Lecture Notes: Substitutions in a Nanobody Against an EthD Family Reductase

The surface this binder covers is mostly hydrophobic. Phenylalanine, methionine, alanine and proline side chains from helices and strands form a greasy patch, and polar and acidic residues lie along its edge. The target is an EthD family reductase from unclassified Desulfovibrio, and the binder is a nanobody, a single antibody domain that makes contact through three loops, CDR1 to CDR3. The structures came from a prediction model, and each effect was read by comparing that model's interface scores, not by experiment. Whether any of these designs really binds is unknown.

Target sequence: MALKVIISYDGTGKDRFDRGYYCKNHIPHVRRVWEPFGLLDIRPFFPGIEREAQGTICISQCVFKDKAAMEAAFAAPGTQELMDDIPNFTDLPMQAGILSAMES
Starting nanobody sequence: QVQLQESGGGLVQPGGSLRLSCAASGLTAYNYYMSWYRQAPGKERELVATTYNNLFGSQYADSVKGRFTISRDNAKNTVSLQMNSLKPEDTAVYYCNLRVLPRGGREDYWGQGTQVTVSS

Co-folded model of the target and the binder:
Amino acid sequence: MALKVIISYDGTGKDRFDRGYYCKNHIPHVRRVWEPFGLLDIRPFFPGIEREAQGTICISQCVFKDKAAMEAAFAAPGTQELMDDIPNFTDLPMQAGILSAMES
Amino acid sequence: QVQLQESGGGLVQPGGSLRLSCAASGLTAYNYYMSWYRQAPGKERELVATTYNNLFGSQYADSVKGRFTISRDNAKNTVSLQMNSLKPEDTAVYYCNLRVLPRGGREDYWGQGTQVTVSS
């Protein structure tokens, strides 16, 4: 039963978020660490917000093959490398939510 | 000026449980880990558990996997360690650690420690 995880960063248009680094460095690093554990897909999105408005400035959708795969990935030693990489693209805290399981 | 206050240590029999808690104050950092370390007399301080948040970055020493659970309350800047099925070899001073993730270096903050004694 496939499982979707949403990773998000909230802030304003003035907060530092290096989209180039995120797409070219961080996302590939996530794939290297989590694909062996059953990550099927990860896609980043950058919602439009007004410059001074508080809102979501980055969302990444992760799809795992099942809950056990997600749990193994989150517990993997390499996941600390992913968290250690966050300051390289933002000072904002990461937020994560598990969405309802996908039925297929 | 970060200060860490541990609580919850004590004397317990083998097989028992304890819950340690650590509250951080004076914290202005954005991204950080919270961890528990322990040190028995005459031994090196060792990592017991670490976490970035309740979903990611939780790691455990092999000797405590399945028995100990780390969790944190980001709203209160508090980390807890639930310790079940305690063994005499878990006897140690347990230290709370907060590690800030700055690009320019490591900043580690330590509590004063809380004694856990597992003895019949």

Residues are numbered sequentially along each chain, not by an antibody scheme. In the starting model, the binder's F56 (CDR2) reached the target's I7, W34, F74, M83, M94 and A96. Nearby, Y52 met M83, I86 and M94, L55 met A96, and Q59 hydrogen-bonded to the backbone of A75 and A76. In CDR1, Y33 hydrogen-bonded to D84 and to the backbone of Q80, while Y30 rested against D91. In CDR3, R103 touched P87 but sat near R16, a residue of like charge. Each candidate below is compared with the current lead, the best design up to that point.

1. The first candidate was S58E + R103E, one substitution in CDR2 and one in CDR3. Predicted affinity for the target after S58E + R103E: reduced. S58 had only grazed A75, while R103 had touched P87 near R16. The model gave no reliable placement for the new side chains. Glutamate's charge is opposite to that of R16, so charge alone does not explain the loss, and the two substitutions cannot be separated. The starting design remained the current lead.

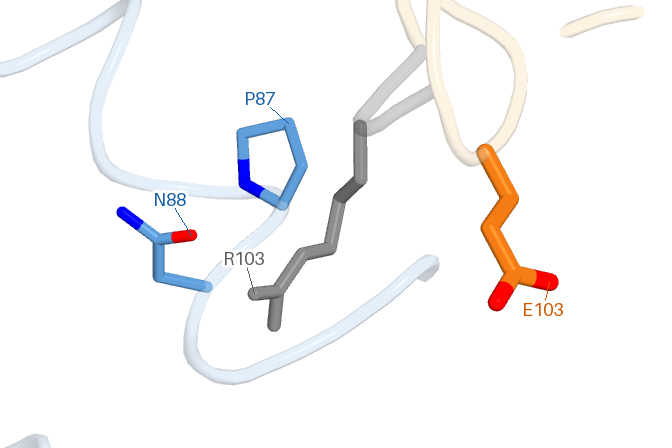
R103E, laid onto the earlier design's pose, with target residues P87 and N88; the old side chain is gray, the new one orange and the target's residues blue. Dashes in these pictures mark polar contacts in a single prediction; the text goes by what most predictions agree on, which may be fewer bonds.

2. The next candidate was Y30K + G57A, in CDR1 and CDR2. There is reason to expect, from the model, that Y30K + G57A makes binding to the target weaker. Y30 had rested against D91, and G57 had lightly touched F74, T79 and Q80. Lysine could in principle attract the acidic D91, but the model did not settle on a pose that would show it. The contacts leave the loss unexplained, and the lead was kept.

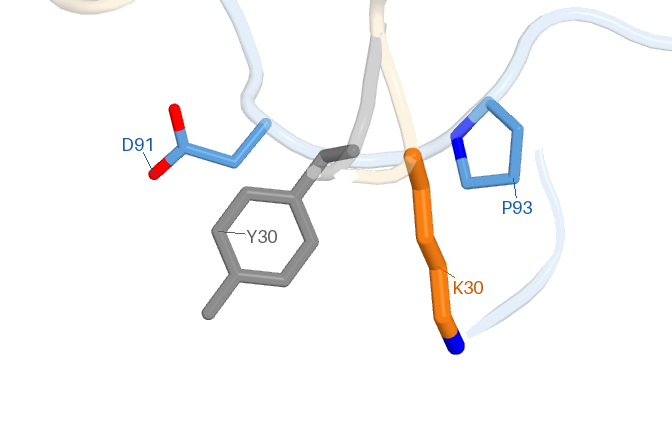
Y30K, laid onto the earlier design's pose, with target residues D91 and P93.

3. R103G was then tried alone in CDR3. Summary line: R103G and predicted binding to the target. Direction: downward. Arginine had offered contact with P87 at the price of sitting near R16. Glycine has no side chain, so it gives up both. One inference is that the lost contact with P87 mattered more here than relief from the like charge, though the variant's own pose was too uncertain to check. The lead did not change.

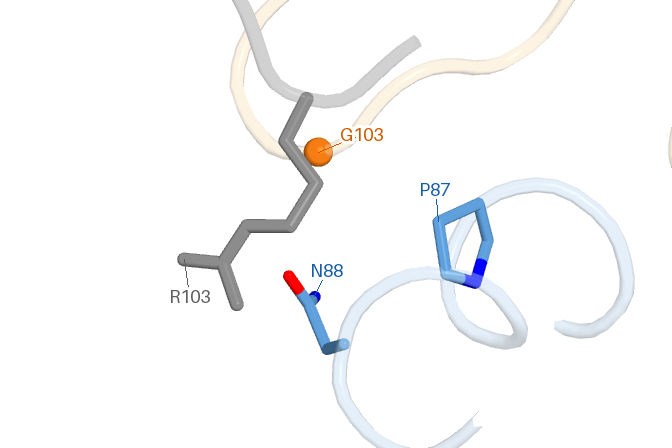
R103G, with target residues P87 and N88.

4. This candidate combined Y30W + F56I + G57S, across CDR1 and CDR2. Now, when it comes to Y30W + F56I + G57S, predicted binding to the target gets worse. Y30 had met D91, F56 had covered six target residues from I7 to A96, and G57 had lightly touched F74, T79 and Q80. Isoleucine is hydrophobic but smaller than phenylalanine, so it may have covered less of the patch. That is only a possibility, since three substitutions came together and their new contacts were not resolved. The lead stood.

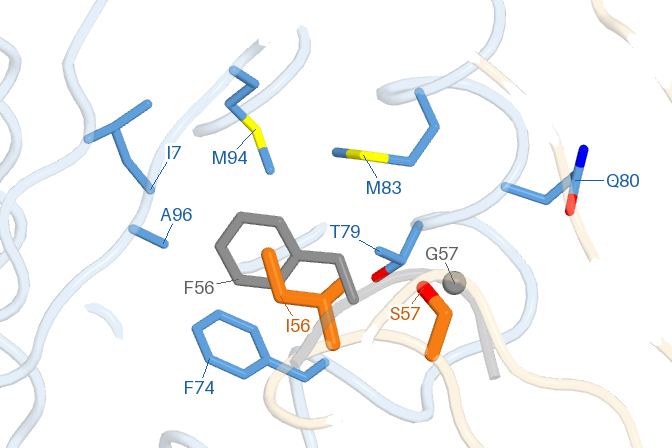
F56I and G57S, with target residues I7, F74, T79, Q80, M83, M94 and A96.

5. Y30K was next tested by itself in CDR1. Predicted affinity for the Y30K variant stays about the same. The tyrosine's contact with D91 gave way to a lysine contact with P93. Elsewhere, Y33 gained contact with M83, L55 gained contact with F74, and Y52 hydrogen-bonded to the backbone of M94. These gains may have offset the loss at D91. In this background Y30K alone was tolerated, so the loss in candidate 2 depended on G57A, either by itself or in combination. Y30K was not carried forward.

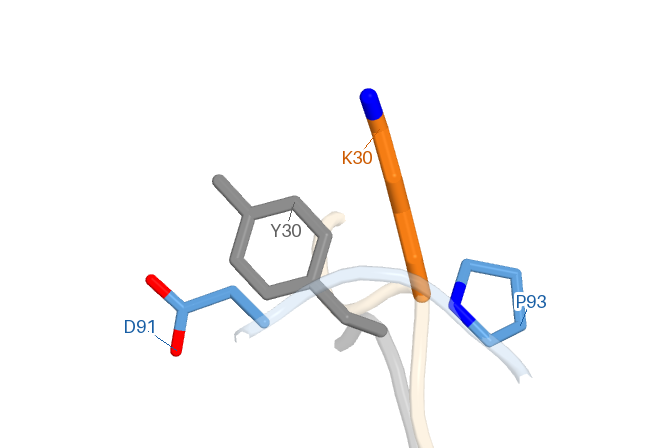
Y30K, with target residues D91 and P93.

6. P102V changed a CDR3 residue that had no steady contact with the target. Predicted affinity for the target after P102V: essentially unchanged. Valine only brushed P87. Such a slight hydrophobic contact would be expected to add little. The starting design was still the current lead.

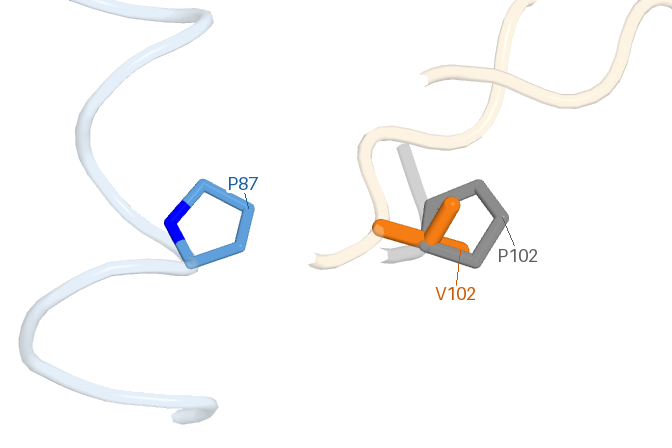
P102V, with target residue P87.

7. P102V + E107Y kept that valine and added a second CDR3 substitution. There is reason to expect, on the model's evidence, that P102V + E107Y makes binding to the target stronger. V102 again lightly touched P87, while position 107 had no steady target contact either as glutamate or as tyrosine. Since P102V alone changed little, the gain depended on having Y107 present, but the contacts do not show how it helped. Both substitutions were carried forward in a new lead.

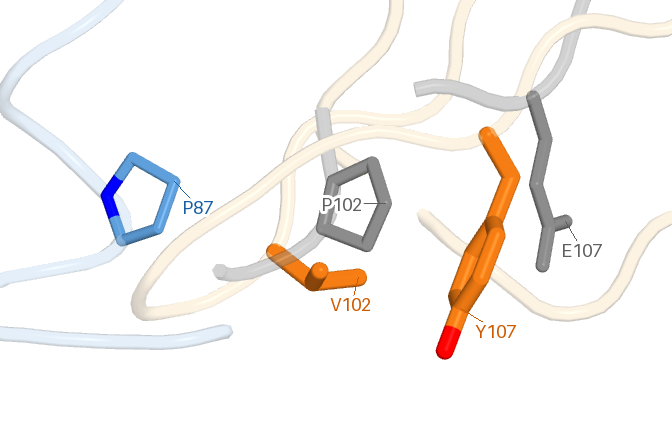
P102V and E107Y, with target residue P87.

8. F56N + G57P + L101I changed two CDR2 residues and one in CDR3. Summary line: F56N + G57P + L101I and predicted binding to the target. Direction: sharply downward. In the lead, F56 met W34, F74, T79, M83 and M94, G57 shared a backbone-to-backbone hydrogen bond with F74, and L101 lay against P87. Polar asparagine is a poor match for a largely hydrophobic patch, which may have contributed. No trustworthy pose emerged, and the three effects remain tangled. The lead was unchanged.

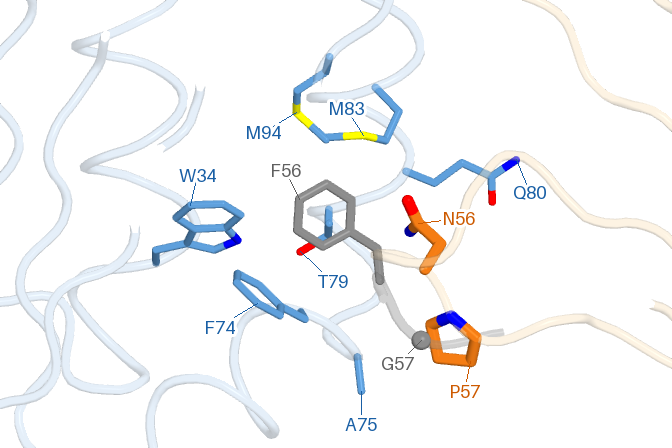
F56N and G57P, with target residues W34, F74, A75, T79, Q80, M83 and M94.

9. Y30I + L101M + V102M altered CDR1 and CDR3. Now, when it comes to Y30I + L101M + V102M, predicted binding to the target gets much worse. Before the change, Y30 lay against P93, L101 touched P87, and V102 touched P87 only lightly. All three replacements are hydrophobic, so a simple polarity argument does not account for so large a drop, and the variant's contacts could not be read. The lead stayed in place.

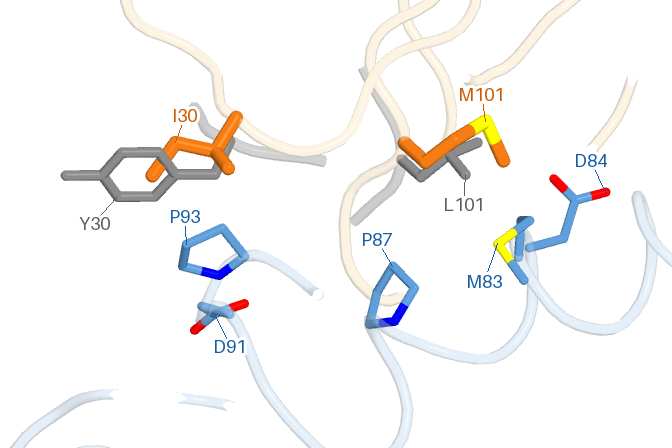
L101M and Y30I, with target residues M83, D84, P87, D91 and P93.

10. Y52K was a single substitution in CDR2. Predicted affinity for the Y52K variant goes down by a large margin. Y52 had set its aromatic ring against M83. Lysine brings a positive charge and no ring, which probably suits this hydrophobic neighbor poorly, although the variant's pose was unclear. The lead kept its tyrosine.

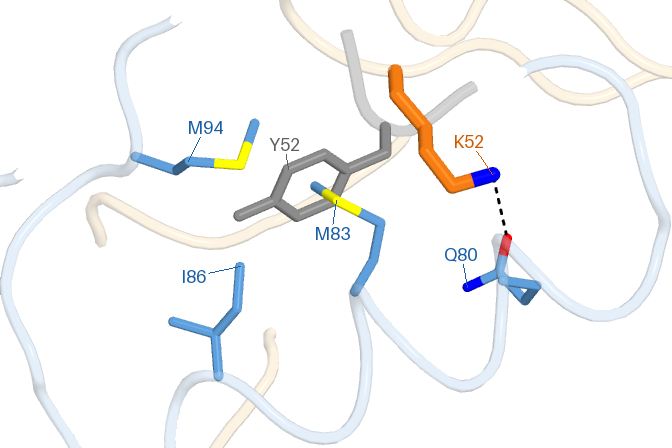
Y52K, with target residues Q80, M83, I86 and M94.

11. F56E + R103Q paired a CDR2 substitution with one in CDR3. Predicted affinity for the target after F56E + R103Q: greatly reduced. F56 had met W34, F74, T79, M83 and M94, and R103 had sat near the like-charged R16. Putting a negative charge in that hydrophobic patch is a plausible source of trouble, but R103Q changed at the same time and neither new contact was resolved. The lead was retained.

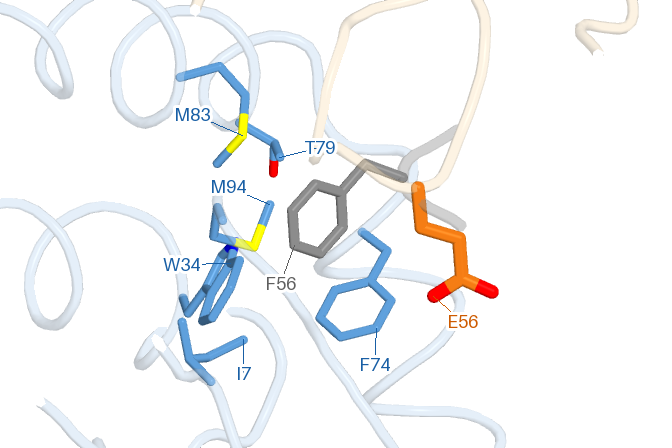
F56E, laid onto the earlier design's pose, with target residues I7, W34, F74, T79, M83 and M94.

12. Y33M + Y52H changed a tyrosine in CDR1 and another in CDR2. There is reason to expect, from the computed comparison, that Y33M + Y52H makes binding to the target much weaker. Y33 had hydrogen-bonded to D84 and to the backbone of Q80, and Y52 had contacted M83. Methionine cannot replace tyrosine's hydroxyl in those hydrogen bonds, which may be part of the cost. The share due to Y52H is unknown. The lead held.

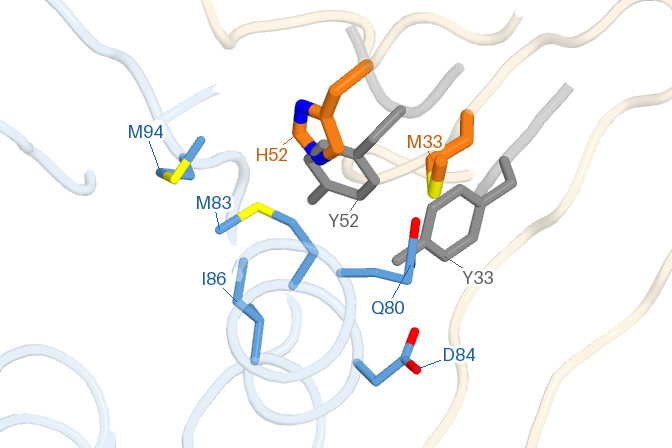
Y52H and Y33M, with target residues Q80, M83, D84, I86 and M94.

13. Y30K + N54F + G57A joined one CDR1 substitution to two in CDR2. Summary line: Y30K + N54F + G57A and predicted binding to the target. Direction: upward. N54 had lacked a steady contact, whereas F54 met M83 and M94. A57 touched F74 in place of the former backbone hydrogen bond, and K30 had no steady contact. The whole pose also shifted: N31 reached P93 and Y52 reached T79, while F56 let go of W34 and T79. A hydrophobic ring beside two methionines is a likely contributor, but the gain belongs to the set. All three joined V102 and Y107 in the new lead.

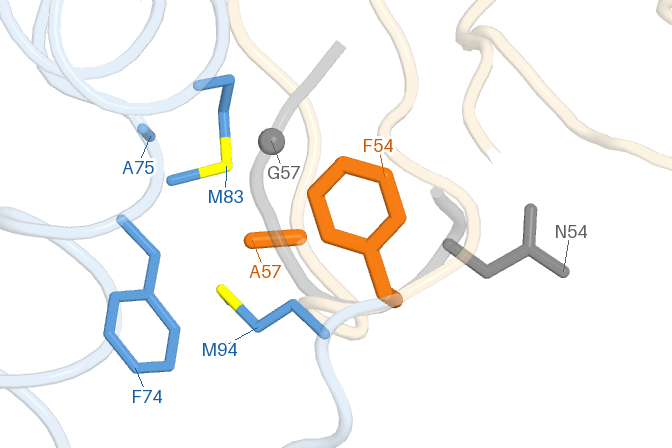
G57A and N54F, with target residues F74, A75, M83 and M94.

14. Y52T returned to CDR2 as a single substitution. Now, when it comes to Y52T, predicted binding to the target gets far worse. Y52 had contacted T79, Q80 and M83 and hydrogen-bonded to the backbone of Q80. Threonine keeps a hydroxyl but is much smaller and has no ring, so lost contact area is a reasonable inference. No clear pose was available to confirm it. Y52 stayed in the lead.

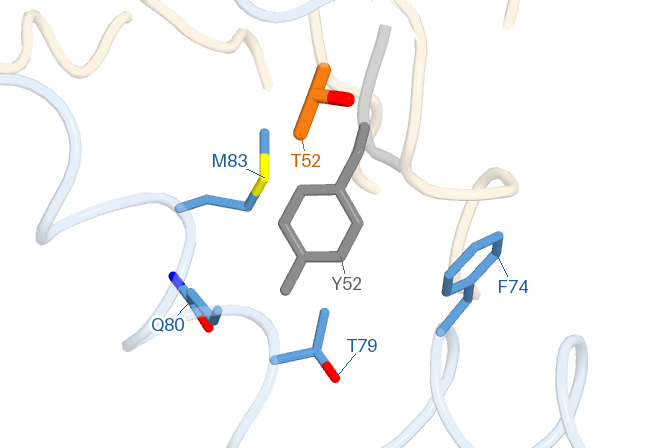
Y52T, with target residues F74, T79, Q80 and M83.

15. Y52H + L55I + F56G changed three CDR2 residues. Predicted affinity for the Y52H + L55I + F56G variant goes down steeply. Y52 had held T79, Q80 and M83, L55 had met F74, M83 and M94, and F56 had met M70, F74, A96 and I98. Glycine removes a whole hydrophobic side chain, which may have hurt, but the blame cannot be divided and the new arrangement was not resolved. The lead was untouched.

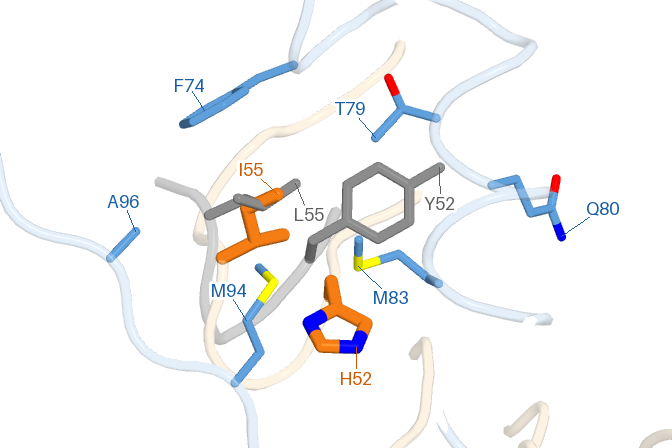
L55I and Y52H, with target residues F74, T79, Q80, M83, M94 and A96.

16. R103G came back, this time in the newer background. Predicted affinity for the target after R103G: improved. In this lead, R103 lay against the like-charged R16 and no longer touched P87. With glycine, the backbone at 103 hydrogen-bonded to D91. Losing the charge clash while gaining that bond plausibly explains the benefit, and the changed surroundings may be why the same substitution fared differently in candidate 3. G103 was carried forward.

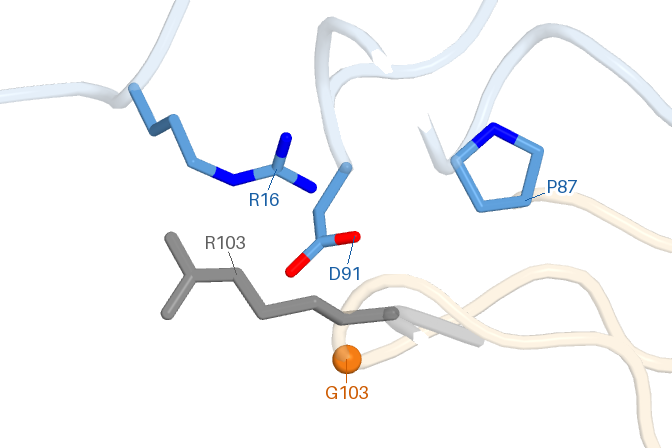
R103G, with target residues R16, P87 and D91.

17. F56H was a single substitution in CDR2. There is reason to expect, according to the model, that F56H makes binding to the target stronger. F56 had met M70, F74, A96, G97 and I98, while H56 had no steady contact. F54 gained F74 and A96, and L55 gained A96 but lost M83. The neighboring hydrophobic residues may have taken over part of the patch, though the contacts do not fully explain a net gain. H56 entered the lead.

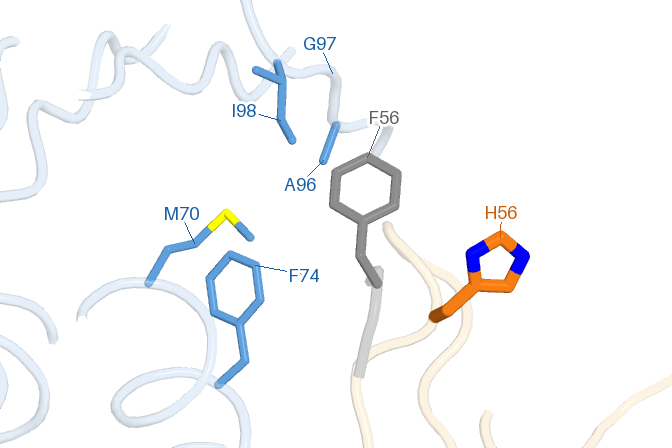
F56H, with target residues M70, F74, A96, G97 and I98.

18. Y52Q was another single substitution in CDR2. Summary line: Y52Q and predicted binding to the target. Direction: strongly downward. Y52's contacts with T79, Q80 and M83 disappeared, as did its hydrogen bond to the Q80 backbone, and Q52 found no steady replacement. F54 lost F74 and A96, and L55 exchanged A96 for M83 and M94. Glutamine is polar and lacks an aromatic ring, which probably makes it a poor substitute here. The lead was not changed.

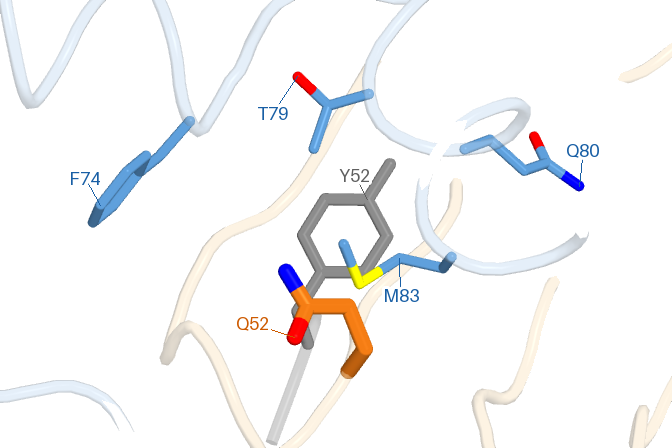
Y52Q, with target residues F74, T79, Q80 and M83.

The best design overall was therefore the lead from candidate 17, with Y30K, N54F, F56H, G57A, P102V, R103G and E107Y. It was predicted to bind far better than the starting nanobody.

Final nanobody sequence: QVQLQESGGGLVQPGGSLRLSCAASGLTAKNYYMSWYRQAPGKERELVATTYNFLHASQYADSVKGRFTISRDNAKNTVSLQMNSLKPEDTAVYYCNLRVLVGGGRYDYWGQGTQVTVSS

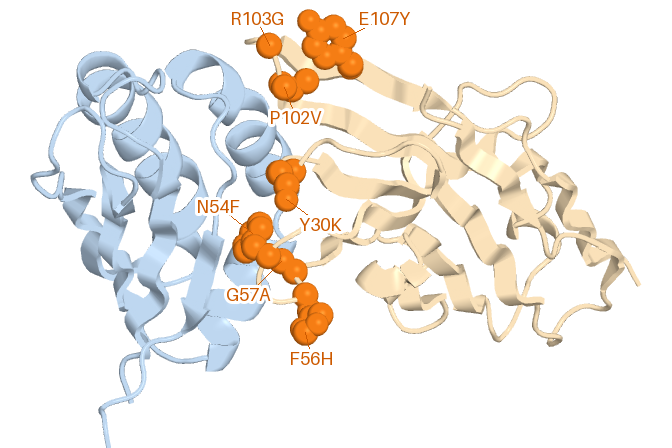
The whole final complex, with the target pale blue, the binder pale orange, and the side chains that differ from the start shown as orange spheres.

What this target wants from a binder, as far as the predictions go, is an aromatic and hydrophobic CDR2 with polar contacts around it. Position 52 gives the firmest lesson. They favor tyrosine there, against T79, Q80 and M83, because lysine, threonine and glutamine each brought a large predicted loss when tried alone. Y33 appears useful for its hydrogen bonds to Q80 and D84, though its only replacement was tested alongside Y52H.

For the hydrophobic patch around F74, M83, M94 and A96, the predictions favor phenylalanine at 54 and leucine at 55, with the caution that N54F was never isolated. Position 56 depends on its surroundings: histidine was favored once F54 was present, while isoleucine, asparagine, glutamate and glycine appeared only in losing combinations. Alanine at 57 also worked only as part of a set.

In CDR3, glycine at 103 was favored only in the later background, where its backbone and that of G104 hydrogen-bond to D91. R99 and R106 form salt bridges with D84 in the final model, which suggests keeping positive charge there, but neither was varied. L101 meets P87 and was changed only in combinations. Lysine at 30 was tolerated alone, and the benefit of Y107 has no visible contact behind it. The clearest things to avoid are replacing Y52 with a charged, small or non-aromatic side chain, and assuming that a substitution will behave the same way after its neighbors have changed.